Replacements in an antibody Fv against an SCO5918 family protein

The target is an SCO5918 family protein from Streptomycetaceae.

Target sequence: MRCVIAGVAFDLTKDGVVAAMKGVKAEPATGVYVIVGRGHYPVKQVGEVVTGQDRRDFTATEVARAMTRLGFTVRDAAAEAAARELTPLEAASAMLGTPMSA

Starting Fv, numbered sequentially along each chain: VH: QVQLVQSGAEVKKPGASVKVSCKASGYTFTDYDMHWVRQAPGQGLEWMGRIRPEDGYPKYAPRLQDRVTMTRDTSTSTVYMELSSLRSEDTAVYYCARLDNYIDDDTIGNFYWGQGTTVTVSS VL: DVVMTQSPLSLPVTLGQPASISCKSSQSPPHFNVIPIYNWFQQRPGQSPRRLIYKTSDRASGVPDRFSGSGSGTDFTLKISRVEAEDVGVYYCMQETLPPTTFGQGTRLEIK

Modelled complex:
């Protein structure tokens, strides 16, 4: 599958990403991360390992899009943390699009 | 339709600076990098650098990195290139261009150039 | 930086005859999963450059089929099967495989 990251076109596969991340210790996932095998890797870390580019040369969005297209699960740790701070009613309201009341 | 409209021609003395603007329209400004390329009289094309409009992060040609600054203003969809400590060899036509190949296997990346800005450096 | 070297730099051609321009890259892609992207551009007198060929051999929209690109490894060729008067100009190869983007020196095509 062709993916452009940091202005460079890559032919990426799911198996290729799994292989590239083998033995890589996950950095703390405080924002958007991807699940590769058992690891939860920030998307910027995955982008750096897979492409060999400096992580400042690409965006989290580019990598997240590529990982999603390859069939990886992509999540947002900040959004997950915010959801856990809601009461059950507030969480239900957010999922249904209903504004919360004080 | 995509348009890249550049600021007008400039005449500068050695040691001065020049700032060229490039206003983009006809597409989502933050989706594509903007490149700067110059062409000295009778010479080929020289890539100067690019800027990512989403976050304003630039990458410069190593020969120019000490003298070039690229910025953008997302509210006006405009990129800027500033070249300092001008020399006579900086006399050239300066182009902004959208050269990105964001496109998958079956879609050609569109290739758009500004009209060019002539910068003349003379004593 | 990747250096792109064109030959010839000057190409006088008789109208209706074929023309061929070579371009060499100073290095191959550093990894097998990097897709090589080589382009050919035409700059007619007084105009901005326009893309003729992308990804080595794919013709850009609106480019006549007398233009063709080929190549592999570090060696790339632009061919014009029958040169027409409108083909006068400077032709550049360009690589987008690795930053920074770099151009060949240009080949000036003239009708002799």
């Amino acid at each position: 599958m062709r993916c452009v990251i940091a202005g460079v076109a890559f032919d990426l596969t799911k198996d290729g990403v799994v292989a590239a991340m083998k033995g890589v210790k996950a950095e703390p996932a405080t924002g958007v991360y991807v699940i590769v095998g058992r690891g939860h890797y920030p998307v910027k870390q995955v982008g750096e390992v897979v492409t060999g580019q400096d992580r400042r040369d690409f965006t989290a969005t580019e990598v997240a899009r590529a990982m999603t297209r390859l069939g990886f699960t992509v999540r947002d740790a900040a959004a997950e943390a915010a959801a856990r701070e809601l009461t059950p009613l507030e969480a239900a309201s957010a999922m249904l699009g209903t504004p919360m009341s004080a | 339709q995509v348009q890249l409209v550049q600021s007008g021609a400039e005449v500068k003395k050695p040691g001065a600076s020049v700032k060229v603007s490039c206003k983009a329209s006809g597409y989502t400004f933050t989706d594509y990098d903007m490149h700067w390329v110059r062409q000295a009289p009778g010479q080929g094309l020289e890539w100067m650098g690019r800027i990512r409009p989403e976050d304003g992060y630039p990458k410069y040609a190593p020969r120019l990195q000490d003298r070039v600054t690229m910025t953008r203003d997302t509210s006006t969809s405009t990129v800027y290139m500033e070249l300092s400590s001008l020399r006579s060899e900086d006399t050239a036509v300066y182009y902004c261009a959208r050269l990105d190949n964001y496109i998958d296997d079956d879609t050609i990346g569109n290739f758009y150039w500004g009209q060019g800005t002539t910068v003349t450096v003379s004593s | 930086d990747v250096v792109m070297t064109q030959s010839p730099l000057s190409l006088p051609v008789t109208l209706g005859q074929p023309a061929s321009i070579s371009c060499k890259s100073s290095q191959s892609p550093p990894h097998f999963n990097v897709i090589p992207i080589y382009n050919w551009f035409q700059q007619r007198p007084g105009q901005s450059p326009r893309r003729l060929i992308y990804k080595t051999s794919d013709r850009a929209s609106g480019v006549p089929d007398r233009f063709s690109g080929s190549g592999s490894g570090t060696d790339f060729t632009l061919k014009i099967s029958r040169v027409e008067a409108e083909d006068v100009g400077v032709y550049y190869c360009m690589q987008e495989t690795l930053p920074p983007t770099t151009f060949g020196q240009g080949t000036r095509l003239e009708i002799k």

All structures and binding outcomes here come from prediction, and none has been measured.

The first mutant carries light-chain His31→Glu and Pro99→Gln, and its predicted binding drops. In the parent sequence, His31 has no steady partner and Pro99 rests against target Val8. The mutant cannot be placed reliably on the target, so its contacts are unknown and neither replacement can be blamed alone.

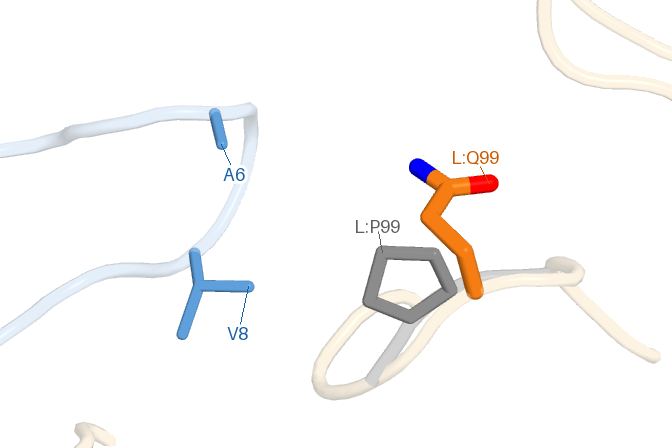
Light-chain Pro99→Gln overlaid on the parent pose near target Ala6 and Val8, with the old side chain gray, the new one orange and target residues blue. Each close-up shows one of several predicted models, with close polar atoms joined by dashes; the text goes by what most predictions agree on, which may be fewer bonds.

By the model's reckoning, the mutant with heavy-chain Tyr102→Met and light-chain Pro99→Trp is a weaker binder than the parent sequence. Tyr102 only grazes target Val4, while Pro99 meets target Val8. Tryptophan may be too bulky for the proline's place, but there is no dependable pose to confirm this.

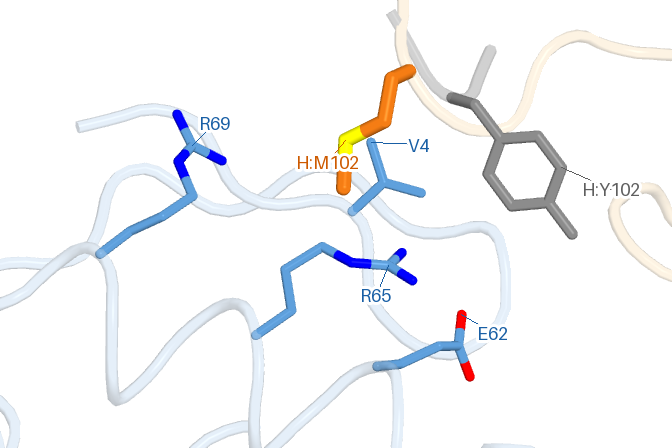
Heavy-chain Tyr102→Met overlaid on the parent pose, with target Val4, Glu62, Arg65 and Arg69.

The mutant combining heavy-chain Arg52→Lys with light-chain Val34→Pro shows reduced binding in the prediction. Arg52 hydrogen-bonds to the backbone of target Arg56 and Asp57, and Val34 lies against target Val8 and Phe10. The new contacts are uncertain. Lysine keeps the charge but lacks arginine's broad set of hydrogen-bond donors, and proline constrains the backbone, so either could contribute.

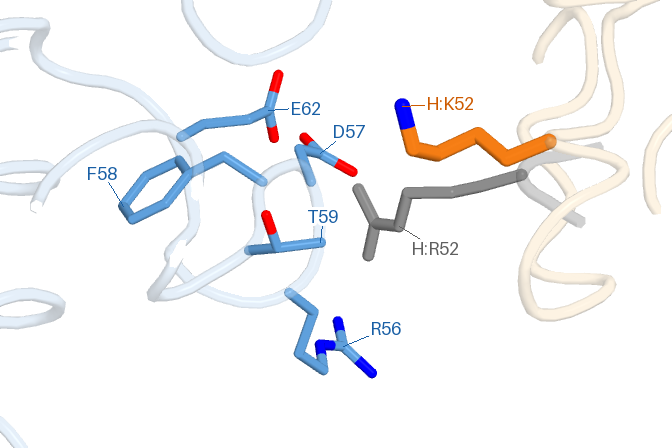
Heavy-chain Arg52→Lys beside target Arg56, Asp57, Thr59 and Glu62.

Heavy-chain Tyr102→Trp with light-chain Pro99→Gly, compared with the parent sequence, is predicted to reduce affinity. No convincing complex emerges. Glycine removes the ring that touches target Val8 and probably loosens CDR-L3, while tryptophan adds bulk where tyrosine brushes target Val4.

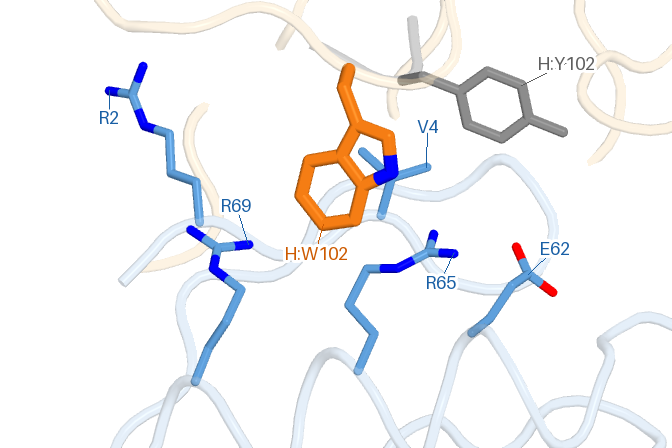
Heavy-chain Tyr102→Trp overlaid on the parent pose, with target Arg2, Val4, Glu62, Arg65 and Arg69.

When light-chain Glu96→Gln and Thr97→Gly are introduced into the parent sequence, modelled binding is weakened. The original residues only skim target Gly7 and Val8, respectively, and the mutant's position on the target is unresolved. Such faint contacts do not explain the loss.

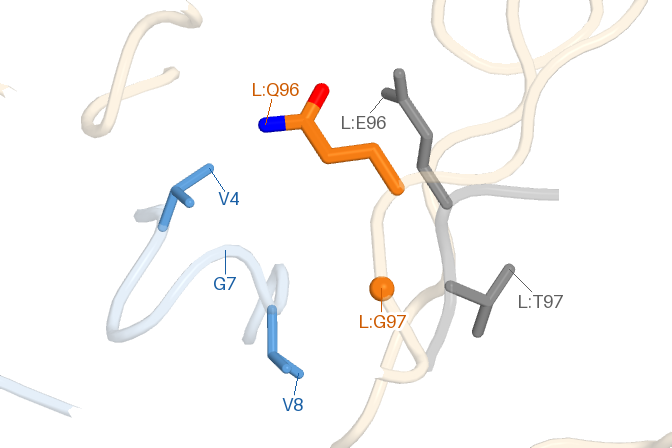
Light-chain Glu96→Gln and Thr97→Gly near target Val4, Gly7 and Val8.

Given heavy-chain Arg52→Ile and light-chain Val34→Leu, predicted binding falls. An isoleucine side chain cannot reproduce the hydrogen bonds from Arg52 to the backbone of target Arg56 and Asp57, whereas leucine keeps the nonpolar character facing target Val8 and Phe10. The arginine is the likelier loss, although the paired change and an unreliable pose leave this open.

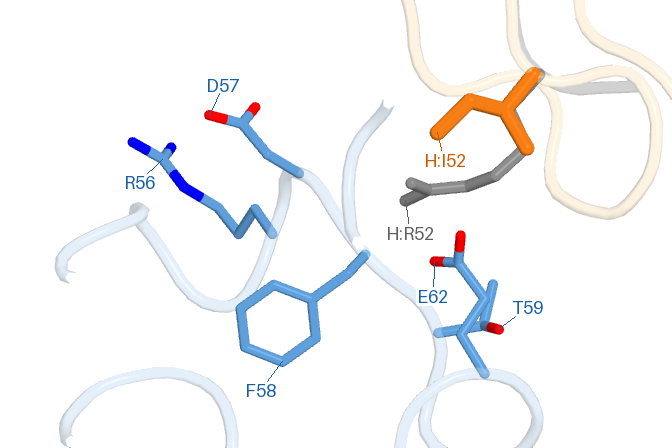
Heavy-chain Arg52→Ile overlaid on the parent pose, with target Arg56, Asp57, Thr59 and Glu62.

With heavy-chain Tyr57→Phe and Asn101→Val, the model rates the mutant about as good a binder as the parent sequence. Without its hydroxyl, the ring stays against target Arg56 but leaves target Asp57. Val101 settles against target Val4 and Gly7, where asparagine hardly reached Val4, and heavy-chain Ile103 also gains contact with that valine. The gains and the loss may cancel. The starting design remains the parent sequence.

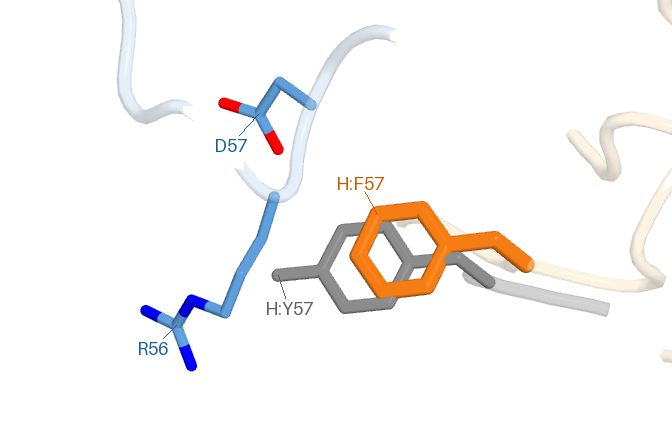
Heavy-chain Tyr57→Phe beside target Arg56 and Asp57.

The mutant with heavy-chain Lys59→His and light-chain Val34→Tyr shows lower computed binding. Lys59 forms a salt bridge with target Asp57, which the shorter, mostly neutral histidine is unlikely to keep. Tyrosine may also crowd the spot that valine occupies against target Val8 and Phe10. The mutant's placement is too uncertain to check either idea.

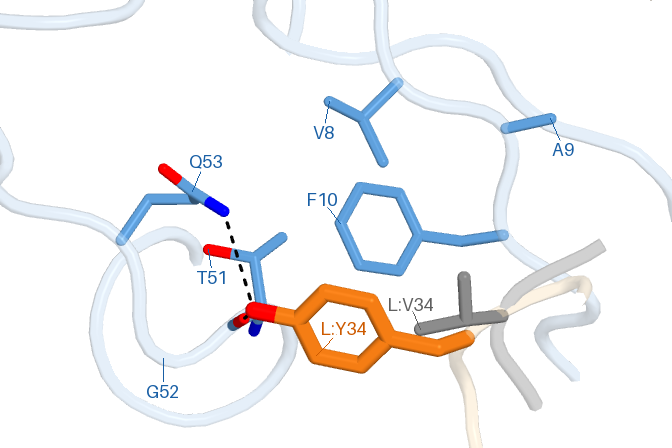
Light-chain Val34→Tyr with target Val8, Phe10, Thr51 and Gln53.

Light-chain Val34→Met with Pro99→Gln is predicted to enhance affinity over the parent sequence. Met34 keeps the contact with target Val8 and Phe10, while Gln99 gives up Val8 and only brushes target Ala6 and Gly7. Nearby, light-chain His31 now meets target Thr51 and light-chain Asn33 meets target Phe10. Heavy-chain Tyr102 closes onto target Val4, though heavy-chain Lys59 loses its salt bridge.

Flexible methionine may let CDR-L1 sit more snugly on this nonpolar patch. Gln99 also appears in the weaker first mutant, which suggests that its partner matters, but neither replacement is tested alone. Both enter the parent sequence.

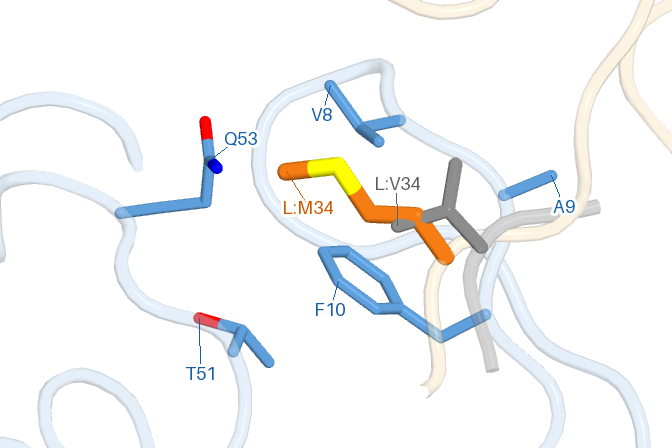
Light-chain Val34→Met with target Val8, Ala9, Phe10 and Thr51.

When light-chain Ile35→Asn and Thr97→Asn are introduced, predicted binding is greatly weakened. Ile35 lies across target Arg2, Ala9, Phe10 and Asp11, and its backbone hydrogen-bonds to that of Ala9. Thr97 merely grazes target Val8. The mutant has no trustworthy pose, but a polar side chain at position 35 plausibly undoes the packing that supports the backbone pairing.

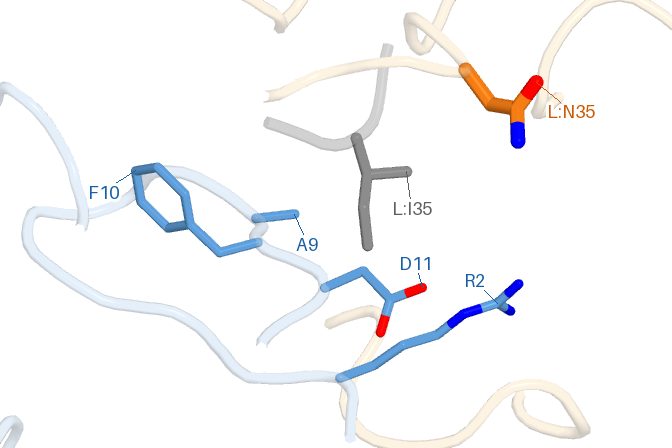
Light-chain Ile35→Asn overlaid on the parent pose, with target Arg2, Ala9, Phe10 and Asp11.

Given heavy-chain Asn101→Leu and Gly109→Asp, computed binding rises. In the current parent sequence, Asn101 touches target Val4 and hydrogen-bonds to the backbone of target Gly7. Leucine trades that bond for packing across target Val4, Gly7 and Val8, a surface that appears to suit a nonpolar side chain. Position 109 has no steady contact before or after, so its share is unclear.

Elsewhere, heavy-chain Lys59 regains its salt bridge with target Asp57, and light-chain Lys55 no longer sits near the like charge of target Arg2. Heavy-chain Tyr102 loses its hold on target Val4. Both replacements are carried forward.

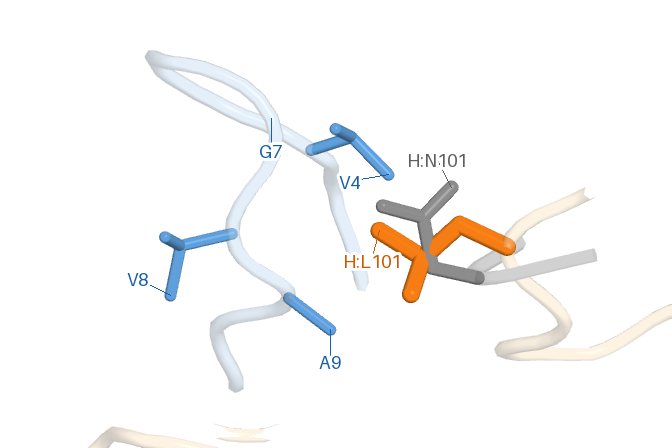
Heavy-chain Asn101→Leu with target Val4, Gly7, Val8 and Ala9.

By the model's reckoning, the mutant with heavy-chain Tyr57→Asp and Leu101→Ile is a far weaker binder than the parent sequence. The new aspartate loses the ring's contacts with target Arg56 and Asp57, and may be repelled by the latter. Isoleucine, which branches closer to the backbone than leucine, scarcely reaches target Val4 and leaves Gly7 and Val8. Gains elsewhere, including a salt bridge from heavy-chain Asp31 to target Arg65, do not compensate.

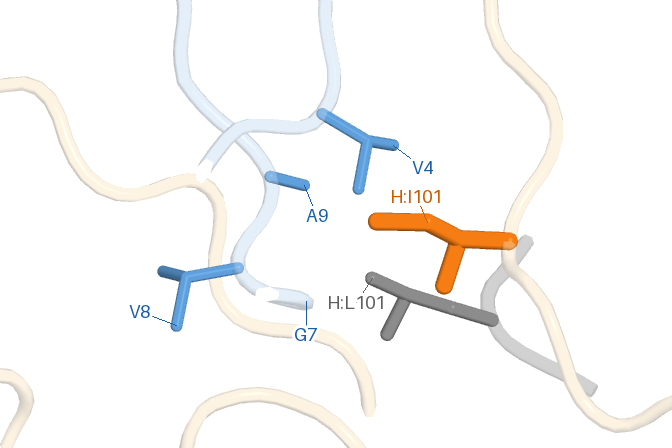
Heavy-chain Leu101→Ile with target Val4, Gly7, Val8 and Ala9.

The mutant with heavy-chain Leu101→Asn and light-chain Met34→Val shows sharply reduced predicted binding. Both positions revert to their starting residues, removing leucine from target Val4, Gly7 and Val8 and methionine from target Val8 and Phe10. No reliable complex remains. At least one of the two therefore matters, and the retained light-chain Gln99 and heavy-chain Asp109 do not sustain the gains by themselves.

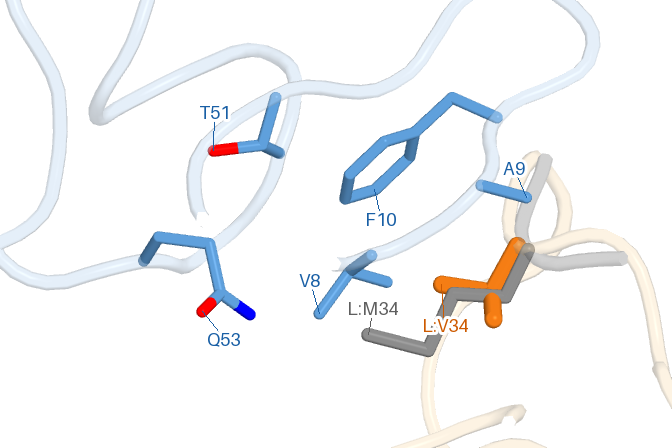
Light-chain Met34→Val with target Val8, Ala9, Phe10 and Thr51.

Light-chain Met34→Val with Thr97→Gln, compared with the parent sequence, is predicted to reduce affinity greatly. Met34 sits against target Val8 and Phe10, while Thr97 has only a glancing contact with Val8. The new contacts cannot be read with confidence. A second large loss involving valine is consistent with a need for methionine's reach, although the larger residue at position 97 could also interfere.

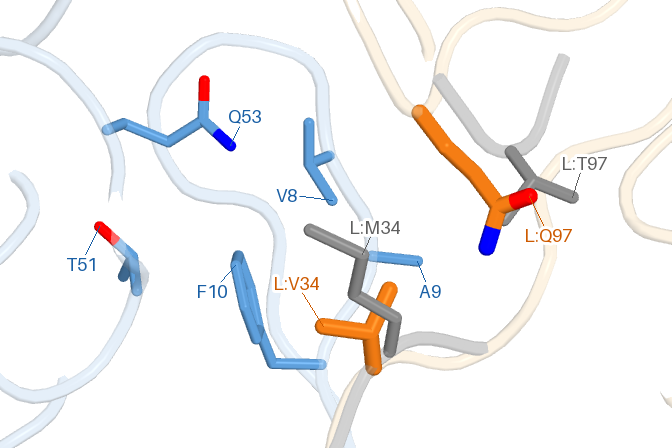
Light-chain Met34→Val and Thr97→Gln with target Val8, Ala9, Phe10 and Thr51.

When light-chain Met34→Pro and Gln99→Ser are introduced, modelled binding is much weakened. Gln99 only skims target Ala6 and Gly7, so suspicion falls on the loss of methionine from target Val8 and Phe10. Proline could also distort the backbone between light-chain Asn33 and Ile35, both of which pair with the target's backbone. Without a settled pose, this remains an inference.

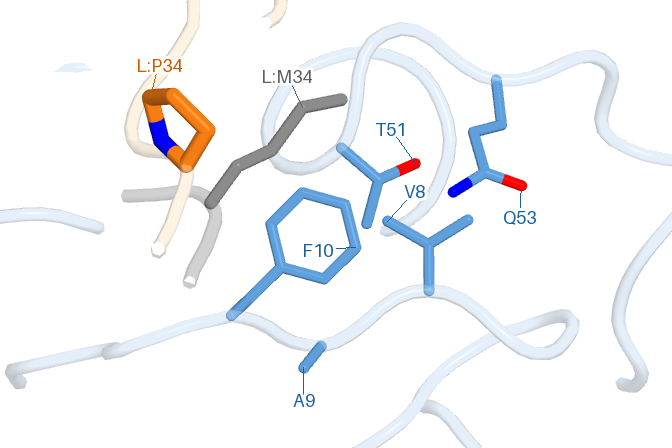
Light-chain Met34→Pro with target Val8, Ala9, Phe10 and Thr51.

Given heavy-chain Tyr57→Val and light-chain Asn33→Ser, predicted binding drops. Valine makes no steady contact where the ring lay against target Arg56 and Asp57. Ser33 keeps the hydrogen bonds to the backbone of target Asp11 and Val50, but loses asparagine's packing against target Phe10 and Leu12. Light-chain Lys55 also returns close to the positive target Arg2. Both smaller side chains appear to leave useful surface uncovered.

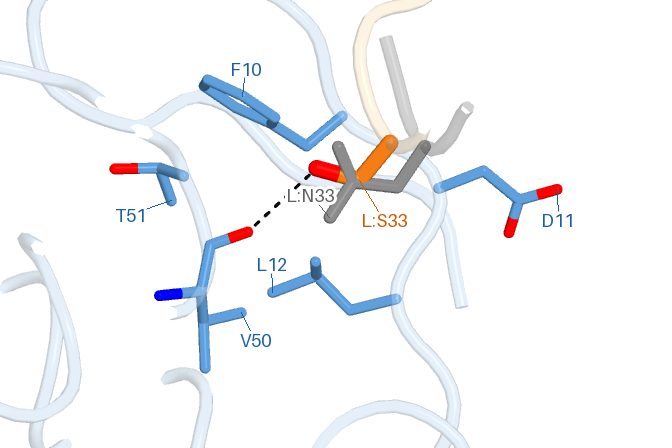
Light-chain Asn33→Ser with target Phe10, Asp11, Leu12 and Val50.

With light-chain His31→Glu and Glu96→Gln, the model rates the mutant a far stronger binder than the parent sequence. Glu31 grazes target Thr51 and Gly52 just as histidine does, and position 96 has no steady contact in either form. The new interaction lies elsewhere, in a backbone hydrogen bond from heavy-chain Ile103 to target Arg2.

These contacts do not account for so large a gain, though relocating a negative charge might alter how the loops settle. Each replacement appears earlier in a weaker mutant with a different partner and background, so a failed pair does not rule out its members. Both join the parent sequence.

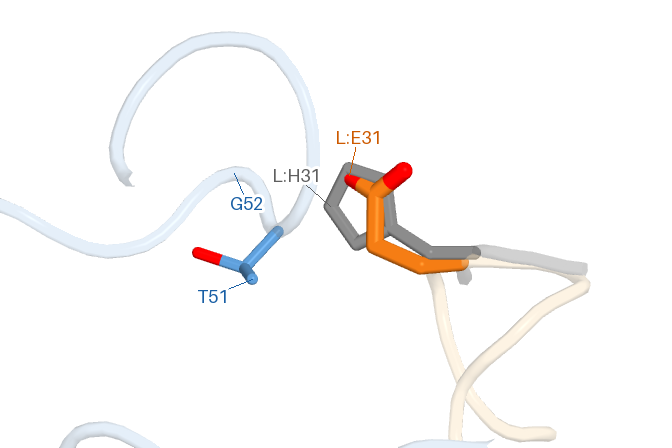
Light-chain His31→Glu beside target Thr51 and Gly52.

The mutant with heavy-chain Arg50→Asp and Ile103→Val shows greatly reduced binding in the prediction. Arg50 hydrogen-bonds to the backbone of target Asp57, and aspartate loses this contact while reversing the charge near an acidic residue. Ile103 covers target Arg2, Cys3 and Val4, whereas the shorter valine only brushes Arg2 and Val4 and lacks the backbone hydrogen bond. Light-chain Asn33 also slips off target Leu12. Either replacement could drive the loss, and neither is kept.

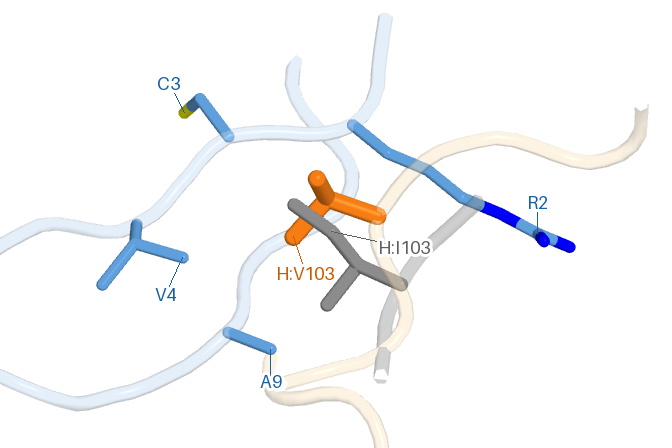
Heavy-chain Ile103→Val with target Arg2, Cys3, Val4 and Ala9.

The best design carries heavy-chain Asn101→Leu and Gly109→Asp, with light-chain His31→Glu, Val34→Met, Glu96→Gln and Pro99→Gln. It is predicted to bind far better than the starting design, and its interface is modelled with confidence.

Final sequence: VH: QVQLVQSGAEVKKPGASVKVSCKASGYTFTDYDMHWVRQAPGQGLEWMGRIRPEDGYPKYAPRLQDRVTMTRDTSTSTVYMELSSLRSEDTAVYYCARLDLYIDDDTIDNFYWGQGTTVTVSS VL: DVVMTQSPLSLPVTLGQPASISCKSSQSPPEFNMIPIYNWFQQRPGQSPRRLIYKTSDRASGVPDRFSGSGSGTDFTLKISRVEAEDVGVYYCMQQTLQPTTFGQGTRLEIK

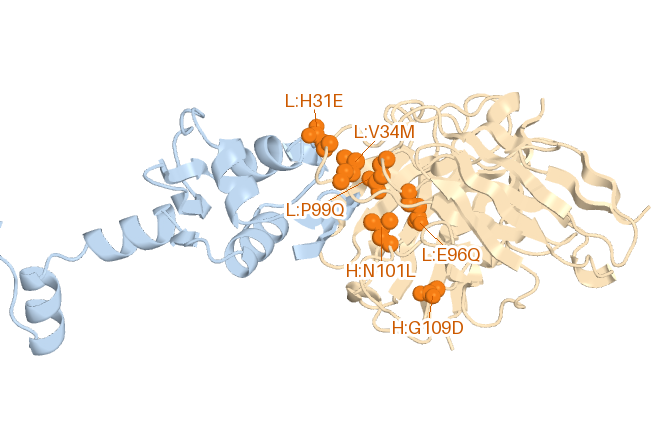
The whole final complex, with the target pale blue, the binder pale orange and the side chains that differ from the start as orange spheres.

The predictions favor a binder that covers the target's strands around Val4, Val8 and Phe10 with nonpolar side chains of suitable length and shape. These are leucine at heavy-chain 101, isoleucine at heavy-chain 103, methionine at light-chain 34 and isoleucine at light-chain 35. Backbone hydrogen bonds accompany this packing, from heavy-chain Ile103 to target Arg2 and from light-chain Ile35 and Asn33 to target Ala9 and Asp11. Asn33 also reaches target Phe10 and Leu12.

Around target Arg56, Asp57 and Glu62, the predictions favor a basic and aromatic CDR-H2. In the final model, heavy-chain Arg50 and Tyr57 hydrogen-bond to the target's backbone, while heavy-chain Arg52 and Lys59 form salt bridges with target Glu62 and Asp57, respectively. Phenylalanine at heavy-chain 57 is tolerated in the one pairing tried. Light-chain Glu31 and Gln96 are favored together despite little direct contact.

Because every mutant changes two positions, the cautions about single residues are inferences. The predictions argue against acidic residues at heavy-chain 50 and 57, loss of the ring at 57, and removal of heavy-chain Arg52 or Lys59. They also disfavor isoleucine or asparagine in place of heavy-chain Leu101, shorter side chains at heavy-chain 103 and light-chain 33 and 34, proline at light-chain 34, and a polar residue at light-chain 35.